# Reshaping a minibinder against a SurA N-terminal domain-containing protein

The target is a SurA N-terminal domain-containing protein from *Hydrogenibacillus schlegelii*, possibly just one domain of it. Its binding site is mostly helical and mixes nonpolar and aromatic patches with many acidic side chains.

Target sequence: MLLLLTSLSFGILFTTANFPTDHQQRVSENQVVARGKGFVIQAKDFVEYKTHVKTMLETAGRPFDTSNNDLIKEMIQRELLIRYAEEKGIRVTDEEARQFLQEQRTAWDQSPEARRYLDALIRAKGFTSNDAYWNDPSTLQMYKRTLLLEKLLEHLHQTGELNENQTLENLEAELYKRANIHIDTNVLSQLDQVQYHV

Starting minibinder, 84 residues: TIREQFSRVIDRLEEAYERMRRDPDTSSSEIQFLELAIERARRQLDEADDTPDPTVVRELRILRDSAELPGGPPFLFPILLALR

This is the structural model for those sequences.
Amino acid sequence: MLLLLTSLSFGILFTTANFPTDHQQRVSENQVVARGKGFVIQAKDFVEYKTHVKTMLETAGRPFDTSNNDLIKEMIQRELLIRYAEEKGIRVTDEEARQFLQEQRTAWDQSPEARRYLDALIRAKGFTSNDAYWNDPSTLQMYKRTLLLEKLLEHLHQTGELNENQTLENLEAELYKRANIHIDTNVLSQLDQVQYHV
Amino acid sequence: TIREQFSRVIDRLEEAYERMRRDPDTSSSEIQFLELAIERARRQLDEADDTPDPTVVRELRILRDSAELPGGPPFLFPILLALR
């Protein structure tokens, strides 16, 4: 990662008493930002999500002003729903995930407007090519998790667990309470200053 | 008809938009992604032939459902861009 925007120089020898700890306090990619029952969110996961959201909005010509606190809450809520789907026995097979990935790739590659967004994402995430992006295991995992959540929502509507009186927001709040969520606010606040580039 | 299915999906997206706008836990980016999804779905409706296509119907259903997910539909935004 390029920390030269906040980088140390030989001038540090004259001010090291006030400066050296910043360099030693770099957030490692595996450092935990948040945890709950059965999951951990690491710094690399957060930076990748933030980069994705920022890139999509800015490419659409919209401002990116979402706080780190809001971003981590979104990630936590998504993790909680994934665990809930698993508890209900909802599954996505590898075959389903690969088929969904291929459908997504076809849709992205065949639309000139979509390719503009895709090219921006590929660059921002540090992939060397379109093939590298689509063949990366993290891309498959992202779409597998998305399909799992789609199956969950369909299930919750079919069984009546979601209805006029019981919203997804109510379910999310209940799952949050019972998962013993912990957010490391010190680590999270430092990620405003760190660009993660693969 | 495909136009009727587009209209129903758009109606549900707009309902989600109004609900999520009022929820203090909904982030600025979630609102903006939902606005983008609605804008794109309306454009697709204006341009769509009324020809049944199960793939388009499935993609619209996924968009509707993903609008309720935390983080909004950022992972499905290209599906809307691919719909003609």

All structures and binding outcomes here are computed, not measured. Each candidate mutates the baseline, meaning the best design so far, and is compared with it.

## 1. S27D+D65F+E68R

S27D+D65F+E68R is predicted to be severely damaging. In the baseline, the binder's loop residue Ser27 rests against target Asp70 and hydrogen-bonds to Glu74, so an aspartate there may be repelled. D65F removes a negative charge near target Glu150, while E68R reverses a loop charge near target Leu153. The candidate cannot be placed reliably, and no single mutation can be blamed.

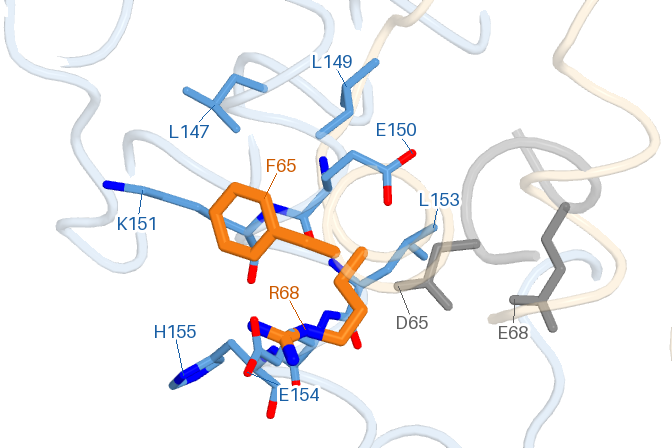
E68R and D65F are overlaid on the earlier pose near target Glu150, Leu153 and Glu154, with old side chains gray, new ones orange and target residues blue. In every panel, a dashed line is a polar contact in that particular model; the text goes by what most predictions agree on, which may be fewer bonds.

## 2. D23F+L36Q+R84Q

With D23F+L36Q+R84Q, predicted affinity is far lower. Leu36, in binder helix 2, normally lies against target Ala60 and Arg62, a contact that polar glutamine may serve poorly. In the binder's loops, Asp23 sits near target Glu169 and Arg84 has no lasting partner. Without a dependable model of the new complex, the cause stays open.

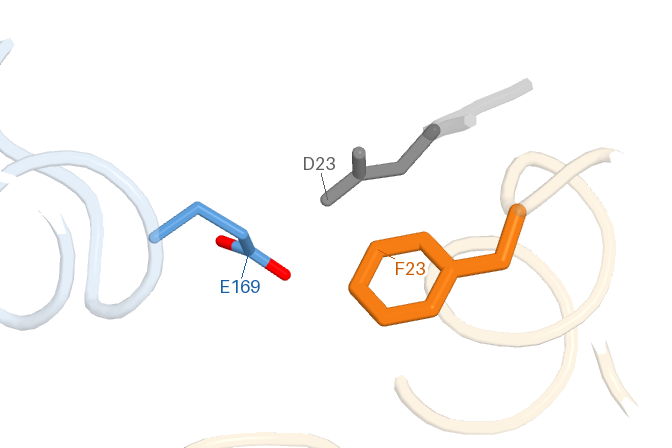
D23F is overlaid on the earlier pose beside target Glu169.

## 3. L69M

L69M underperforms badly in silico. The binder's loop residue Leu69 nestles against target Leu149 and Leu153, whereas the methionine version finds no convincing placement. Both side chains are hydrophobic, which suggests that this patch needs leucine's branched shape.

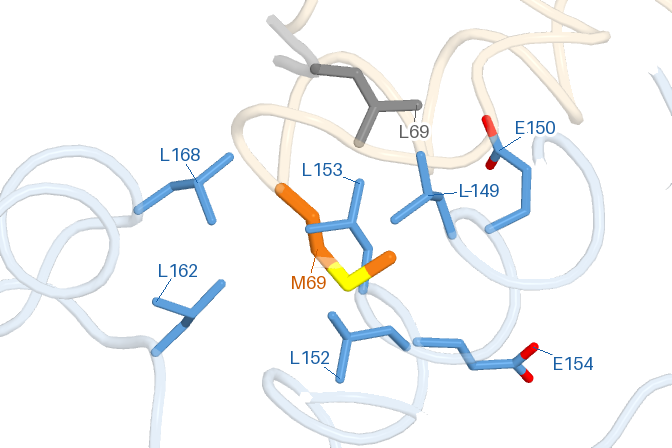
L69M is overlaid on the earlier pose near target Leu149, Leu153 and Leu168.

## 4. T55P+P78H

The predicted effect of T55P+P78H is strongly negative. Binder Thr55 has no persistent target contact, but proline could disturb helix 3, where it sits. Pro78, in binder helix 4, leans on target Trp108. The new arrangement is too uncertain to show what histidine does there.

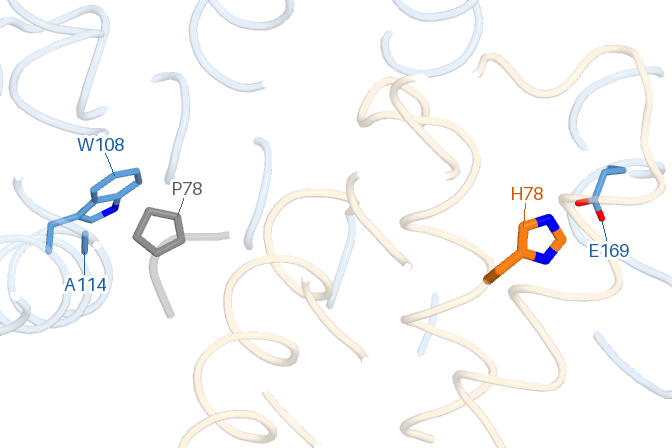
P78H is overlaid on the earlier pose near target Trp108 and Ala114.

## 5. R19K+E68Q

R19K+E68Q makes the modelled interface deteriorate sharply. Arg19, in binder helix 1, originally forms a salt bridge with target Glu169, while binder Glu68 grazes target Leu153 and His157. Lysine keeps the charge and glutamine keeps the size, yet no reliable complex emerges. The original contacts do not readily explain so large a loss.

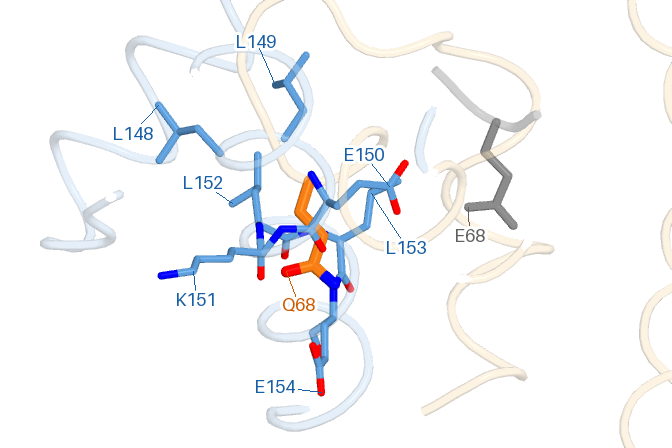
E68Q is overlaid on the earlier pose near target Leu149, Glu150 and Leu153.

## 6. L81A

L81A is predicted to be tolerated, with no clear change. Leu81, in binder helix 4, contacts target Glu113, Ala114 and Tyr117 and makes a backbone hydrogen bond to Ser111. Alanine keeps none of this as the binder shifts, so the large side chain appears dispensable. The starting design remains the baseline.

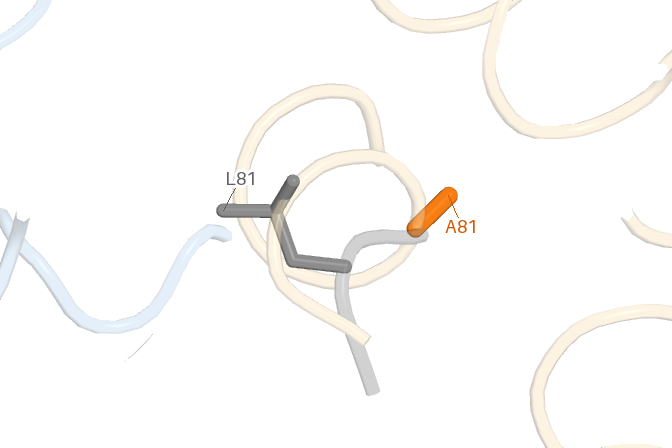
L81A is shown with the old binder overlaid on the new pose.

## 7. L69A+L81G

Predicted affinity is much lower for L69A+L81G. Binder Ala69 loses the contact with target Leu149 and Leu153, and binder Gly81 only skims target Trp108 and Ala114. The binder moves, and its Ser29 loses a hydrogen bond to target Thr66. Since shortening position 81 to alanine is tolerated, losing Leu69 is a plausible cause, although glycine may also loosen helix 4.

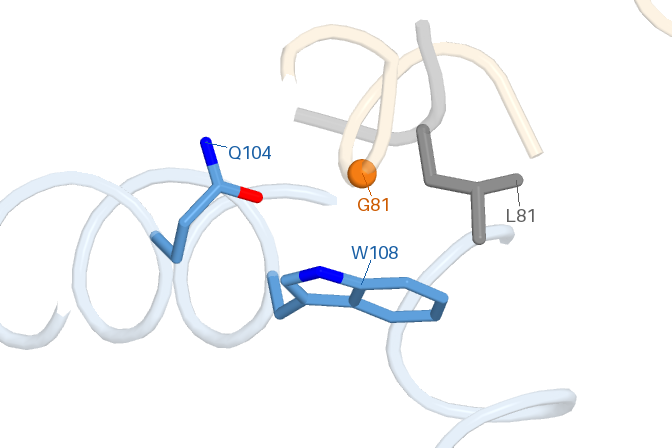
L81G appears near target Gln104 and Trp108, with the old binder overlaid on the new pose.

## 8. E59S+P78H+L81A

E59S+P78H+L81A outperforms the baseline in silico and replaces it. In binder helix 3, Ser59 hydrogen-bonds to target Gln104, where glutamate had no stable partner. Binder His78 keeps the contact with target Trp108, and Ala81 keeps the backbone bond to target Ser111. The pose shifts, bringing binder Pro70 against target Glu172 and binder Ala82 against Trp108.

Shedding a negative charge may suit this acidic site, but the mutations share the credit. P78H also appears in candidate 4, a reminder that a losing combination does not rule out its members.

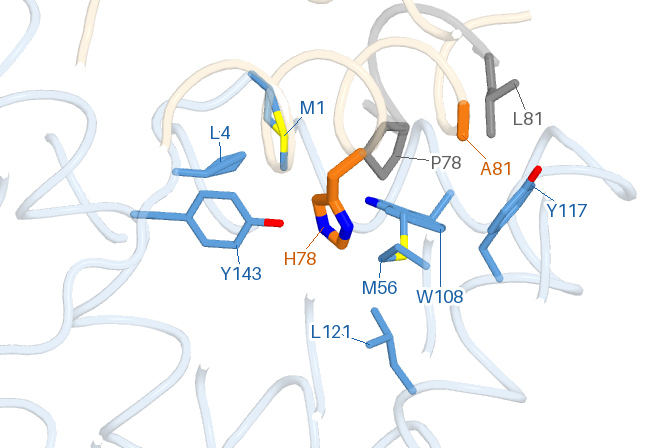
P78H and L81A are shown with target Trp108, Tyr117 and Tyr143.

## 9. S27G

S27G is predicted to be highly damaging. Glycine loses serine's hydrogen bond to target Glu74 and hardly reaches Asp70. A new contact between binder His78 and target Met142 does not compensate. Together with candidate 1, this suggests that a small, neutral hydrogen-bond donor suits this acidic spot.

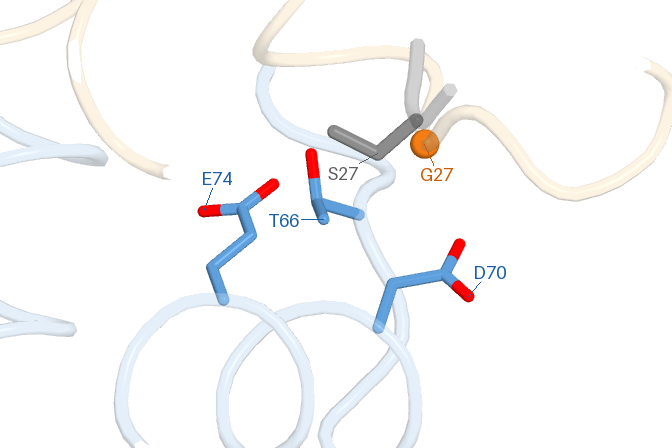
S27G is shown with target Thr66, Asp70 and Glu74.

## 10. R19Y

The predicted effect of R19Y is neutral. In the current baseline, binder Arg19 only brushes target Glu169. Tyrosine hydrogen-bonds to that glutamate, but an added bond need not bring a net gain, and the mutation is not kept.

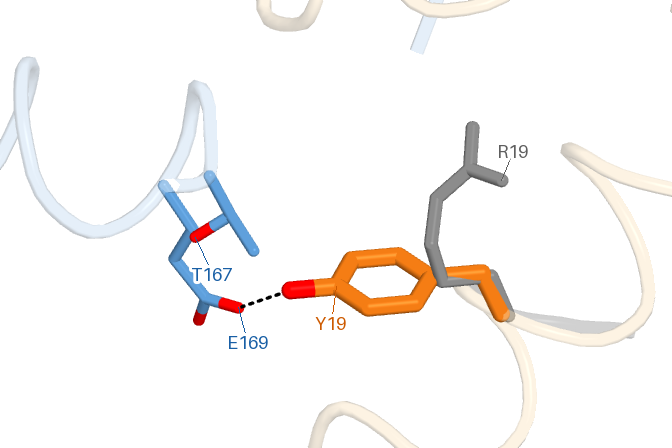
R19Y is shown with target Thr167 and Glu169.

## 11. E68L+F75V+R84Y

With E68L+F75V+R84Y, the modelled interface deteriorates greatly. Beforehand, binder Glu68 lightly meets target Leu153, His157 and Leu168, Phe75 in helix 4 contacts target Leu2, and Arg84 hydrogen-bonds to target Gln110. None of the replacements holds a target contact, and the binder sits differently. Lost aromatic bulk may contribute, but the effects cannot be separated.

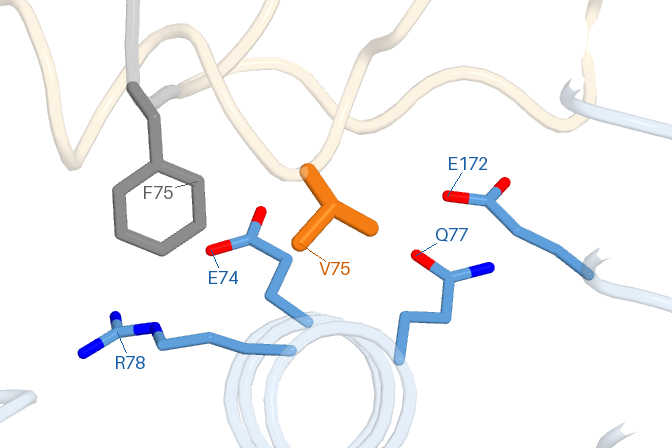
F75V appears near target Glu74, Gln77 and Arg78, with the old binder overlaid on the new pose.

## 12. G72Q

G72Q is predicted to be advantageous and joins the baseline. Glycine at this helix 4 position makes only glancing contact with target Arg78, while glutamine reaches out to hydrogen-bond to it. Binder Pro70 gives up its backbone bond to that arginine, but binder Ile62 gains contact with target Leu147, as do binder Asp65 and Ser66 with target Glu150. The benefit may come from both the new bond and this closer fit.

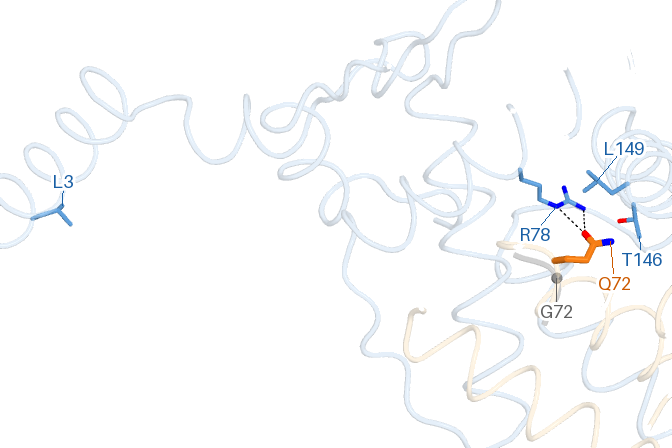
G72Q is shown with target Arg78, Thr146 and Leu149.

## 13. M20R+P74L

The modelled interface improves with M20R+P74L, and both mutations are carried forward. In binder helix 4, Pro74 contacts only target Val53, whereas leucine spreads across Tyr49, His52, Val53 and Met56. Nearby, binder Pro70 takes over target Leu168 from Leu69, and binder Ser66 leaves target Glu150.

Position 20, in helix 1, has no lasting target contact before or after. Fuller coverage of a largely nonpolar patch is therefore the likelier explanation, though neither mutation is tested alone.

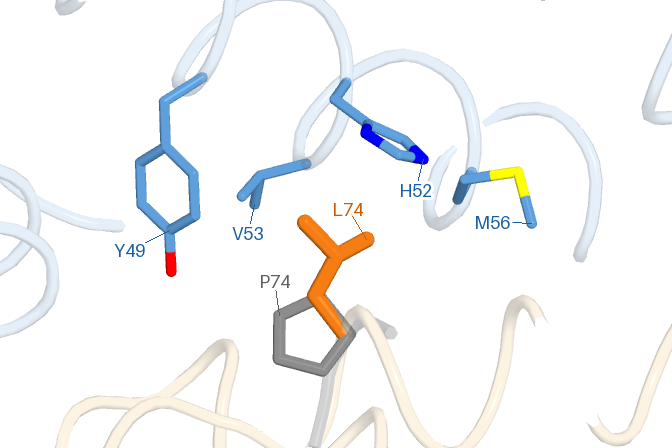
P74L is shown with target Tyr49, His52, Val53 and Met56.

## 14. R84A

R84A underperforms in silico. The binder's terminal arginine has no stable target partner in this baseline, and alanine merely grazes target Ser111. Farther away, binder Glu68 loses contact with target Leu153 while Leu69 regains target Leu168. Local contacts do not explain the loss, though arginine's charge may help at a distance against an acidic target.

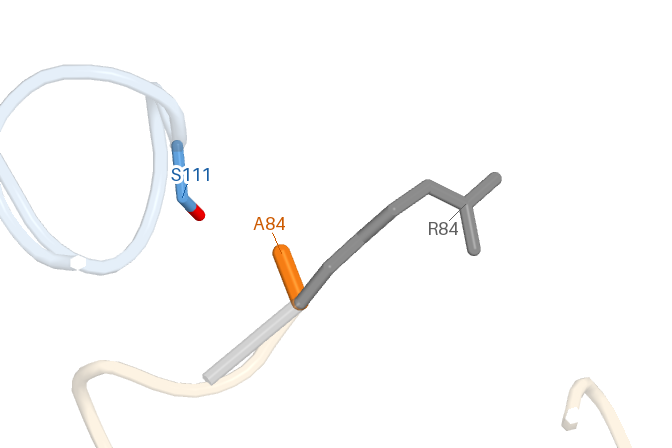
R84A is shown beside target Ser111.

## 15. E68Q+R84A

For E68Q+R84A, predicted affinity is far lower. Binder Glu68 lies against target Leu153 and Leu168 and hydrogen-bonds to His157. Glutamine keeps that bond but trades those leucines for Leu162, and binder Ser59 loses its bond to target Gln104. The drop exceeds that of R84A alone, suggesting that E68Q carries its own cost.

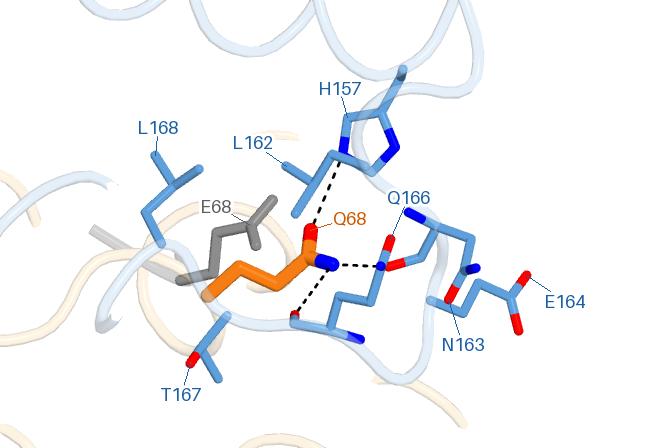
E68Q is shown with target His157, Leu162 and Leu168.

## The resulting design

Candidate 13 is the best design overall. It carries M20R+E59S+G72Q+P74L+P78H+L81A, far outperforms the start in silico and has a confidently predicted interface.

Final sequence: TIREQFSRVIDRLEEAYERRRRDPDTSSSEIQFLELAIERARRQLDEADDTPDPTVVRSLRILRDSAELPGQPLFLFHILAALR

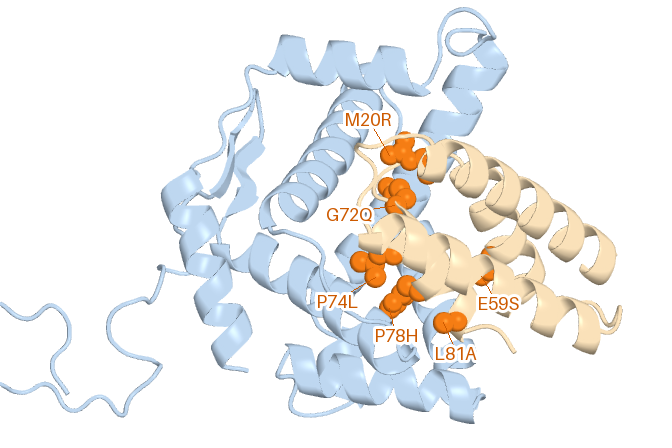
The whole complex shows the target in pale blue and the binder in pale orange, with side chains that differ from the start as orange spheres.

## What this target wants

The predictions favor a binder whose helix 4 covers the target's aromatic and nonpolar surface. Binder Leu74 spans the patch around target Val53, and Phe75 meets target Tyr49 and Met142. Binder His78 lies against target Trp108 and hydrogen-bonds to His52 and Tyr143, while alanine suffices at position 81. Elsewhere, binder Phe33, Leu36 and Ile62 add nonpolar contact, and Leu69 fits target Leu149 and Leu153.

Neutral polar side chains are favored at binder positions 27, 59 and 72, where they reach target Glu74, Gln104 and Arg78, respectively. Binder Arg40, Arg43, Arg58 and Arg61 pair with target glutamates, and binder Glu35 and Glu39 with target Arg62, although no candidate tests these bridges.

The predictions argue against stripping the binder's Ser27 to glycine, exchanging Leu69 even for methionine, or trimming Arg84 to alanine. They also favor keeping Glu68: every candidate that replaces it fares much worse, though always alongside other mutations.